# Substitutions in a minibinder against a WXG100 family protein

The binder covered a long, mostly helical surface on a WXG100 family type VII secretion target from Bacillaceae. Two helical stretches, joined by a loop bearing a tryptophan, presented aliphatic and aromatic side chains interspersed with serines and charged residues.

Target sequence: MEFNLSNALNQGRRVNDIAADIRSSKNSLNVVKGSLGSSWKATEMTYINHHFDQLTTEISRLATELESIGNDIQSTANEVHREIEEKKAAEAKAKAEAEAKAKADAEAKAEAAAKAKANP

Starting sequence of the 64-residue minibinder: MSEEAVREIAREISSSNFSPRTVRRLVEVLERYADSGGDSPADLAAELVSILREDVADKAARAS

Modelled complex:
């Protein structure tokens, strides 16, 4: 299956979009925490604050890890694409040189044959 | 916690970026806690965080 740069870059962007969505989950969590604070006793908020703060830290760490993965996917995709293009260029150059040499050899052979025919 | 408070919190949760499954689970837990008369706030906090952690983990799994 051929490497598809556009698909690979799209996959990397999708991961980055998910990371951003996870960071937005932190904002949503803070909204929920605030709503609970409006309704609850200070004792209940102590339990909520502790656990929500732990989760907030976990969310930030996970979002950062996913951003790194998404960036690495895109960087790798561009690197693979460049390597394929370099290989194609090298192959095209080698083919063109081989064809030029074959043409030159054929012309030299034809010239030599014509010369031999004219001077028996 | 009153039924009115539960409804207000449910409205805030529903406008969030949590999945529909997560929203339903959070509301169910809050309603159960309200029905119990607020019996165990520590258990409630642990349940809420567990559900939210699963929502985030599910989002992350879709990135893999």
């Amino acid at each position: 299956m051929e490497f598809n740069l556009s698909n690979a870059l799209n996959q990397g962007r999708r991961v980055n979009d998910i990371a951003a969505d996870i960071r937005s989950s932190k904002n949503s969590l803070n909204v929920v925490k605030g709503s609970l604070g409006s309704s609850w006793k200070a004792t209940e908020m102590t339990y909520i604050n502790h656990h929500f703060d732990q989760l907030t830290t976990e969310i930030s760490r996970l979002a950062t890890e996913l951003e790194s993965i998404g960036n690495d996917i895109q960087s790798t995709a561009n690197e693979v694409h460049r390597e394929i293009e370099e290989k194609k260029a090298a192959e095209a150059k080698a083919k063109a040189e081989a064809e030029a040499k074959a043409k030159a050899d054929a012309e030299a052979k034809a010239e030599a044959a014509a010369k031999a025919k004219a001077n028996p | 916690m009153s039924e009115e408070a539960v409804r207000e919190i449910a409205r805030e949760i529903s406008s969030s970026n949590f999945s529909p499954r997560t929203v339903r689970r959070l509301v169910e837990v809050l309603e159960r806690y309200a029905d119990s008369g607020g019996d165990s706030p520590a258990d409630l906090a642990a349940e809420l965080v567990s559900i939210l952690r699963e929502d985030v983990a599910d989002k992350a799994a879709r990135a893999s």

All structures and binding outcomes here were predicted, not measured. Each step applied substitutions to the incumbent, the best design up to that point.

## Step 1: p.Ala42Asp and p.Leu52Val

Together, p.Ala42Asp and p.Leu52Val were predicted to enhance affinity, and both were carried forward. In binder helix 3, Asp42 kept alanine's contact with target Tyr47 and added a hydrogen bond to target His51. The shorter Val52 still met target Leu55 but no longer reached target Phe52. The new bond may have outweighed the lost packing, although neither substitution was tested alone.

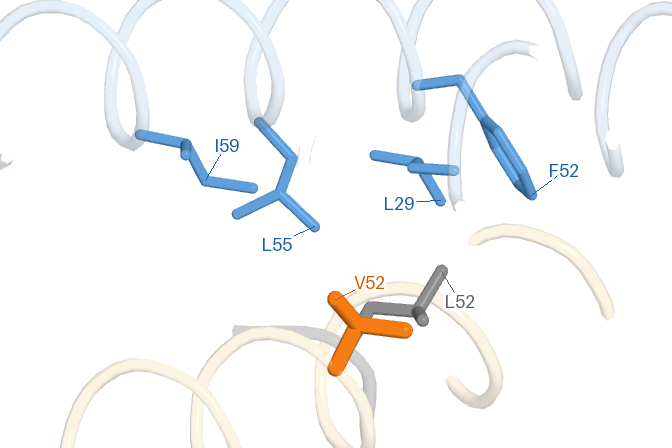
The p.Leu52Val site, with the old side chain gray, the new one orange, and target Leu29, Phe52, Leu55 and Ile59 blue. These views use one predicted model apiece and draw its polar contacts as dashes; the text follows the consensus of the predictions, so the two can differ.

## Step 2: p.Ala60Leu

Relative to the incumbent, p.Ala60Leu was expected to bind worse and was dropped. Near the end of helix 3, alanine had rested against target Leu62, whereas leucine met target Leu66. Binder Asn17 also lost its packing against target Ser25, suggesting that the extra bulk shifted the binder.

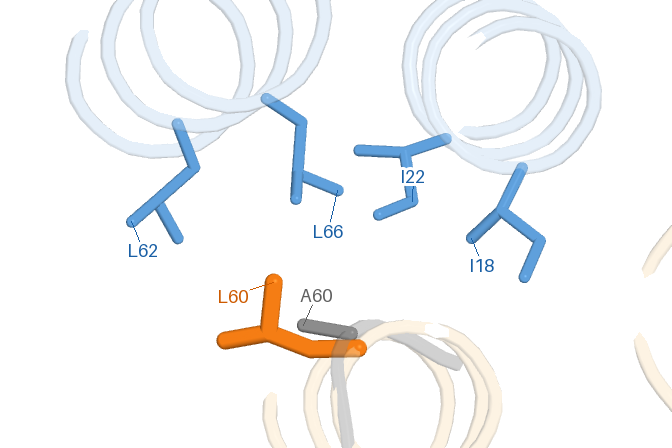
The p.Ala60Leu site with target Ile18, Ile22, Leu62 and Leu66.

## Step 3: p.Val56Gln and p.Arg62Ala

Carrying p.Val56Gln and p.Arg62Ala, the design was modelled as a far weaker binder, and the incumbent stood. In helix 3, Val56 had packed against target Ile22 and Ile59, while the Arg62 backbone had hydrogen-bonded to target Arg14. The variant could not be placed reliably. Burying a polar amide between isoleucines was a plausible cause, though its effect was not isolated.

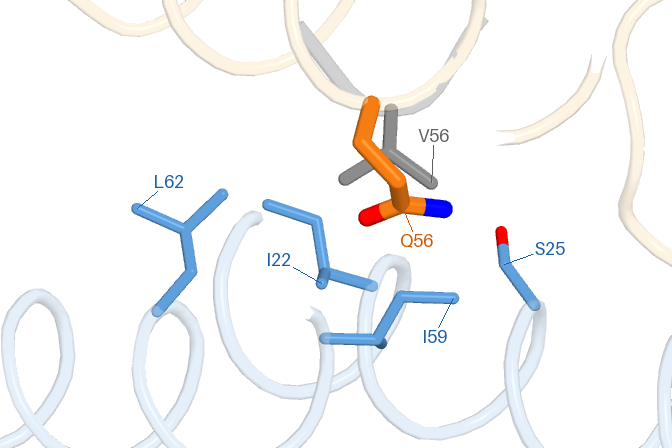
The p.Val56Gln site, overlaid on the earlier design's pose, with target Ile22, Ser25, Ile59 and Leu62.

## Step 4: p.Ile9Leu and p.Asp42Ala

Predicted binding after p.Ile9Leu and p.Asp42Ala was worse than the incumbent's, so neither was kept. In helix 1, Leu9 met target Val32 in place of isoleucine's partners, Ser35 and Leu36. Ala42 gave up target Tyr47 and the His51 hydrogen bond, only grazing target Ile48. Binder Asn17, Ala45 and Leu48 lost packing too. Either substitution could have loosened the fit.

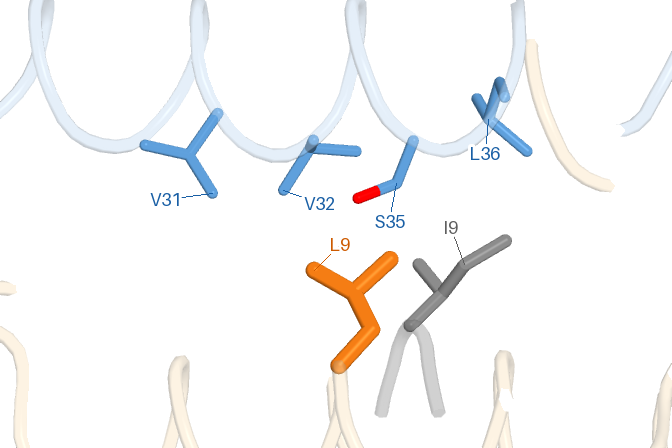
The p.Ile9Leu site with target Val31, Val32, Ser35 and Leu36.

## Step 5: p.Arg53Val and p.Ser64Glu

When p.Arg53Val with p.Ser64Glu was compared with the incumbent, its computed binding was far worse, and it was discarded. Arg53 in helix 3 had lain against target Leu55 and formed a salt bridge with target Glu58, while the terminal Ser64 had only brushed target Gln11. No dependable pose emerged, perhaps because valine had neither the reach nor the charge for that bridge.

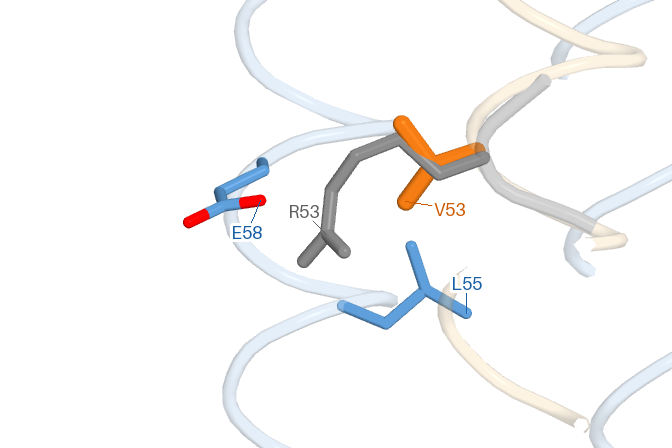
The p.Arg53Val site with target Leu55 and Glu58.

## Step 6: p.Val49Ile and p.Arg62Leu

The binder carrying p.Val49Ile and p.Arg62Leu underperformed the incumbent in predicted binding and was set aside. In helix 3, Ile49 retained target His51 and Leu55 but lost Phe52. Leu62 lacked the backbone bond to target Arg14, merely skimming it and target Ile18. Binder Asp42 also lost its bond to His51, possibly through crowding by the larger Ile49.

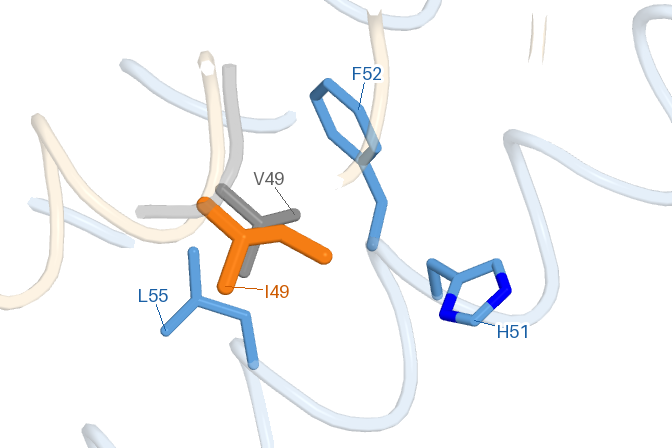
The p.Val49Ile site with target His51, Phe52 and Leu55.

## Step 7: p.Asn17Ala

In the modelled complex, p.Asn17Ala was an affinity-reducing change, so asparagine stayed. From a binder loop, Asn17 had hydrogen-bonded to target Asp21, Ser25 and Ser28. Alanine managed only packing against target Ser24 and a backbone bond to Ser28. A new contact between binder Phe18 and target Leu29 apparently could not replace the amide's bonds to this polar patch.

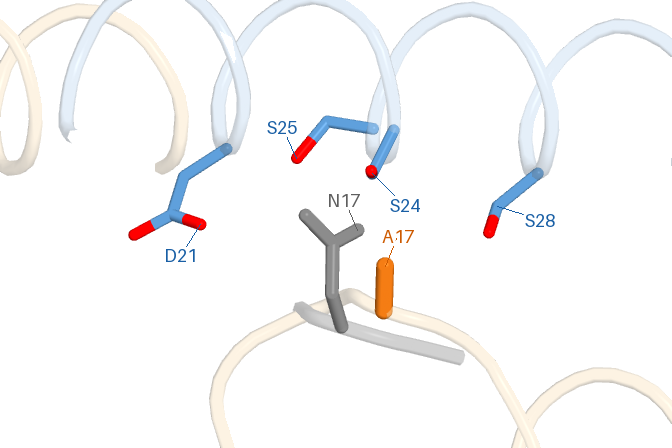
The p.Asn17Ala site with target Asp21, Ser24, Ser25 and Ser28.

## Step 8: p.Val49Ser

Relative to the incumbent, p.Val49Ser was predicted to bind better and was adopted. Valine had touched target His51, Phe52 and Leu55, but serine kept only Phe52. Elsewhere, binder Met1 reached target Ser39 and binder Asn17 gained a backbone bond to target Ser28, while binder Glu12 and Asn17 lost packing. These contacts did not clearly explain the gain, although a smaller residue may have let helix 3 settle more comfortably.

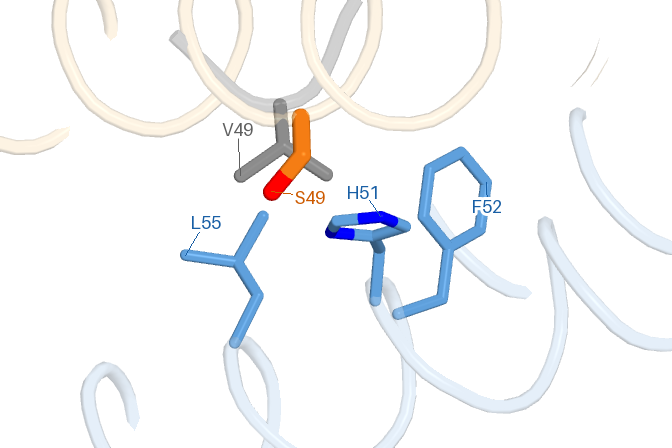
The p.Val49Ser site with target His51, Phe52 and Leu55.

## Step 9: p.Arg62Glu

Carrying p.Arg62Glu, the design was expected to bind about as well as the incumbent, which stayed in place. Glutamate preserved the backbone bond to target Arg14, and binder Glu12 regained target Val31. Reversing the charge probably mattered little because this position bonded through its main chain.

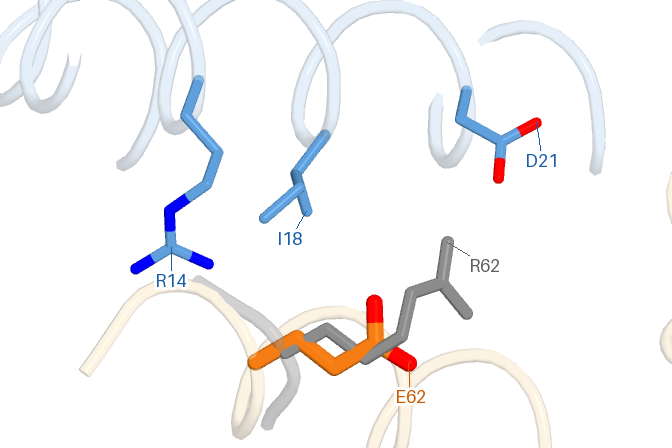
The p.Arg62Glu site with target Arg14, Ile18 and Asp21.

## Step 10: p.Ala45Leu and p.Arg53Asp

Computed binding after p.Ala45Leu and p.Arg53Asp was far worse than the incumbent's, and both were rejected. Ala45 in helix 3 had nestled against target Tyr47, Ile48 and His51, but the variant had no trustworthy placement. Leucine may have overfilled that space, and aspartate may have repelled target Glu58, arginine's former partner.

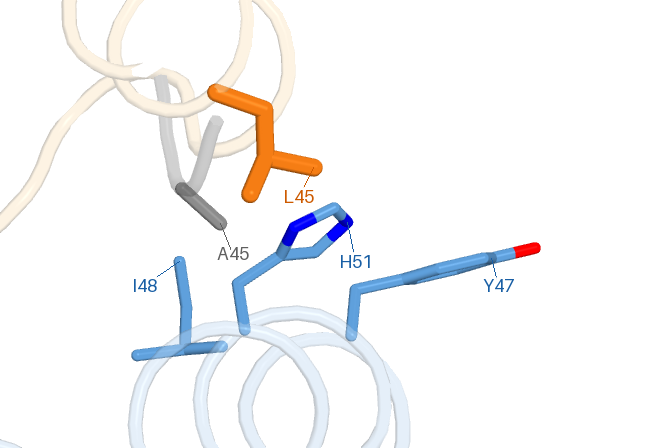
The p.Ala45Leu site with target Tyr47, Ile48 and His51.

## Step 11: p.Ile9Pro and p.Ala45Gly

Weighed against the incumbent, p.Ile9Pro with p.Ala45Gly was judged better in predicted binding and replaced it. Pro9 kept target Leu36 but lost Ser35, and Gly45 traded alanine's packing for light contact with target Ile48 and His51. Among several shifts elsewhere, the backbone of binder Ala5 bonded to target Trp40, while bonds to target Ser35 and Ser28 disappeared. Proline and glycine usually destabilize helices, and the contacts left the improvement unexplained.

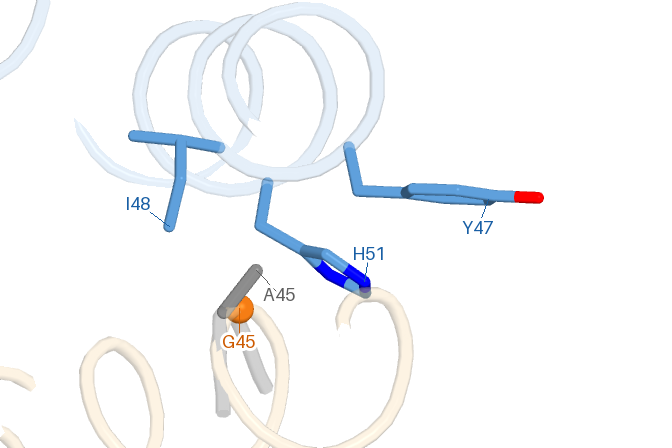
The p.Ala45Gly site with target Tyr47, Ile48 and His51.

## Step 12: p.Arg11Ala and p.Ile13Val

The binder carrying p.Arg11Ala and p.Ile13Val fell far short of the incumbent in modelled binding and was dropped. In helix 1, Arg11 had made no lasting target contact, whereas Ile13 had leaned on target Val32. The variant's pose was uncertain. Shortening Ile13 may have left a gap, or losing Arg11 may have affected the binder's own fold.

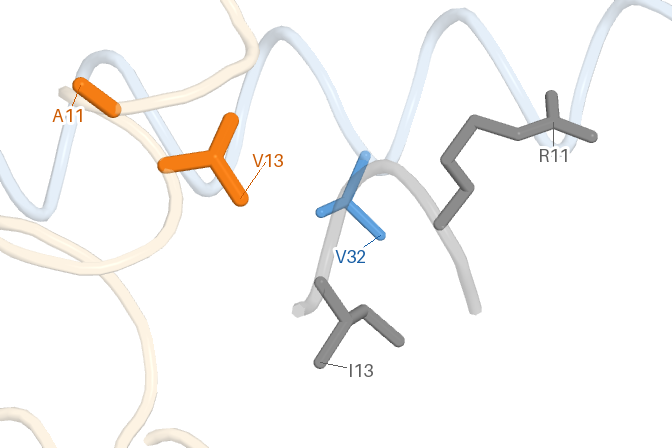
The p.Ile13Val and p.Arg11Ala sites, overlaid on the earlier design's pose, with target Val32.

## Step 13: p.Glu12Ile and p.Pro41Gly

The pairing of p.Glu12Ile and p.Pro41Gly was computed to enhance affinity and became the incumbent. In helix 1, Glu12 had packed against target Val31, while Ile12 covered both Val31 and Val32, a plausible hydrophobic match. At the start of helix 3, Gly41 exchanged proline's packing against target Glu44 and Tyr47 for a backbone bond to Glu44. Either gain might have offset the contacts lost by binder Ala5 and Asn17.

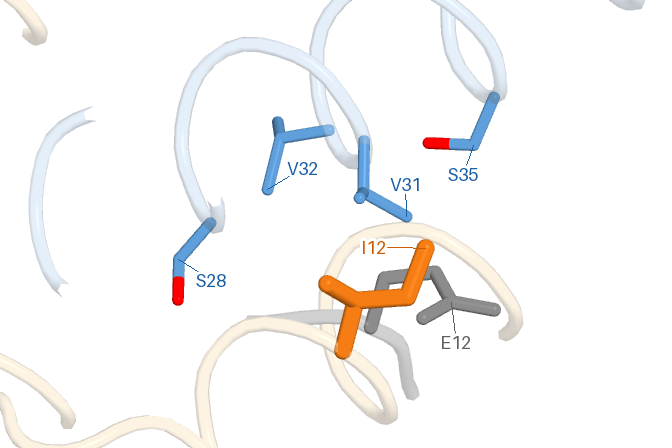
The p.Glu12Ile site with target Ser28, Val31, Val32 and Ser35.

## Step 14: p.Glu8Asn and p.Ile12Leu

Relative to the incumbent, p.Glu8Asn with p.Ile12Leu was predicted to bind far worse and was not kept. Glu8 in helix 1 had only grazed target Ser35, while Ile12 had covered the two target valines. No convincing complex resulted. Leucine's different branching or asparagine's low helix propensity could have been responsible.

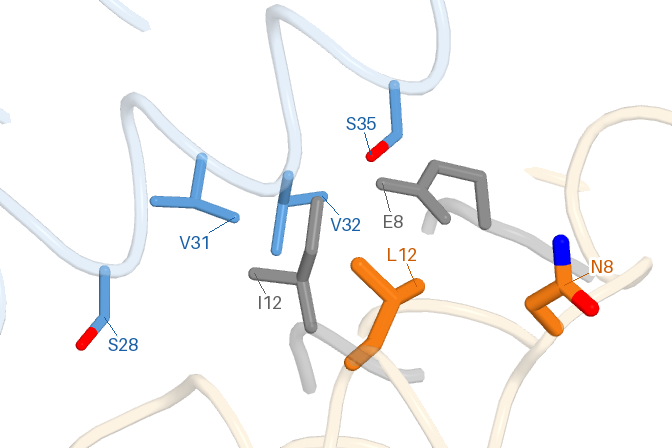
The p.Ile12Leu and p.Glu8Asn sites with target Ser28, Val31, Val32 and Ser35.

## Step 15: p.Leu48Gly and p.Arg53Lys

With p.Leu48Gly and p.Arg53Lys, the design was expected to be a much weaker binder, and the incumbent remained. Leu48 in helix 3 had pressed against target Phe52, and the variant could not be positioned with confidence. Glycine removed that hydrophobic side chain, while lysine, though still positive, may not have reproduced arginine's fit to target Leu55 and Glu58.

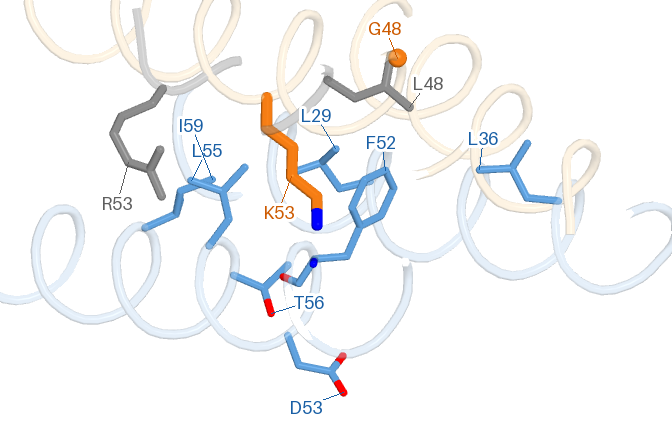
The p.Arg53Lys and p.Leu48Gly sites, overlaid on the earlier design's pose, with target residues including Leu29, Leu36, Phe52 and Leu55.

## Step 16: p.Ala60Leu

Predicted binding after p.Ala60Leu, now in a newer background, was far worse than the incumbent's, so alanine stayed. Ala60 had lightly touched target Ile18, Ile22, Leu62 and Leu66, whereas leucine settled against Leu66 alone. Contacts appeared at target Trp40 and Leu29, but binder Gly41 lost its bond to target Glu44 and binder Val56 lost target Ile22. Bulk here again seemed to displace the binder.

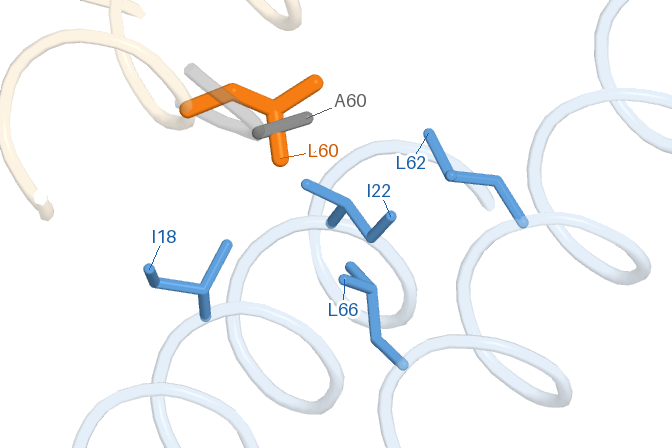
The p.Ala60Leu site among target Ile18, Ile22, Leu62 and Leu66.

## The final design

The best design came from step 13 and carried p.Ile9Pro, p.Glu12Ile, p.Pro41Gly, p.Ala42Asp, p.Ala45Gly, p.Val49Ser and p.Leu52Val. It was predicted to bind far better than the start, with a confidently modelled interface.

Final sequence: MSEEAVREPARIISSSNFSPRTVRRLVEVLERYADSGGDSGDDLGAELSSIVREDVADKAARAS

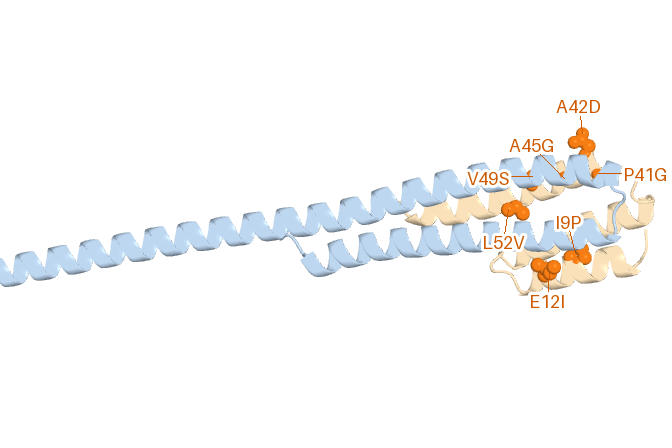
The final complex, with the target pale blue, the binder pale orange, and side chains that differ from the start as orange spheres.

## What the predictions favored

The predictions favored hydrophobic cover along the target's helices: binder Ile12 and Ile13 at the target's Val31–Val32 patch, binder Leu48 on target Phe52, binder Val52 on target Leu55, and binder Val56 between target Ile22 and Ile59. Polar partners completed the interface, with an amide at binder position 17 for target Asp21 and Ser25, aspartate at 42 for target His51, and arginine at 53 for target Glu58. Every variant lacking Arg53 fared far worse, although each carried a second substitution.

Small residues were favored at binder positions 49 and 60 and, on paired evidence only, at 41 and 45. Position 62 bonded through its backbone and tolerated either charge. The clearest things to avoid were leucine at 60 and removal of the Asn17 amide. Paired substitutions also cautioned against bulk at 45, polarity at 56, trimming at 13 or 48, and treating leucine as interchangeable with isoleucine in helix 1.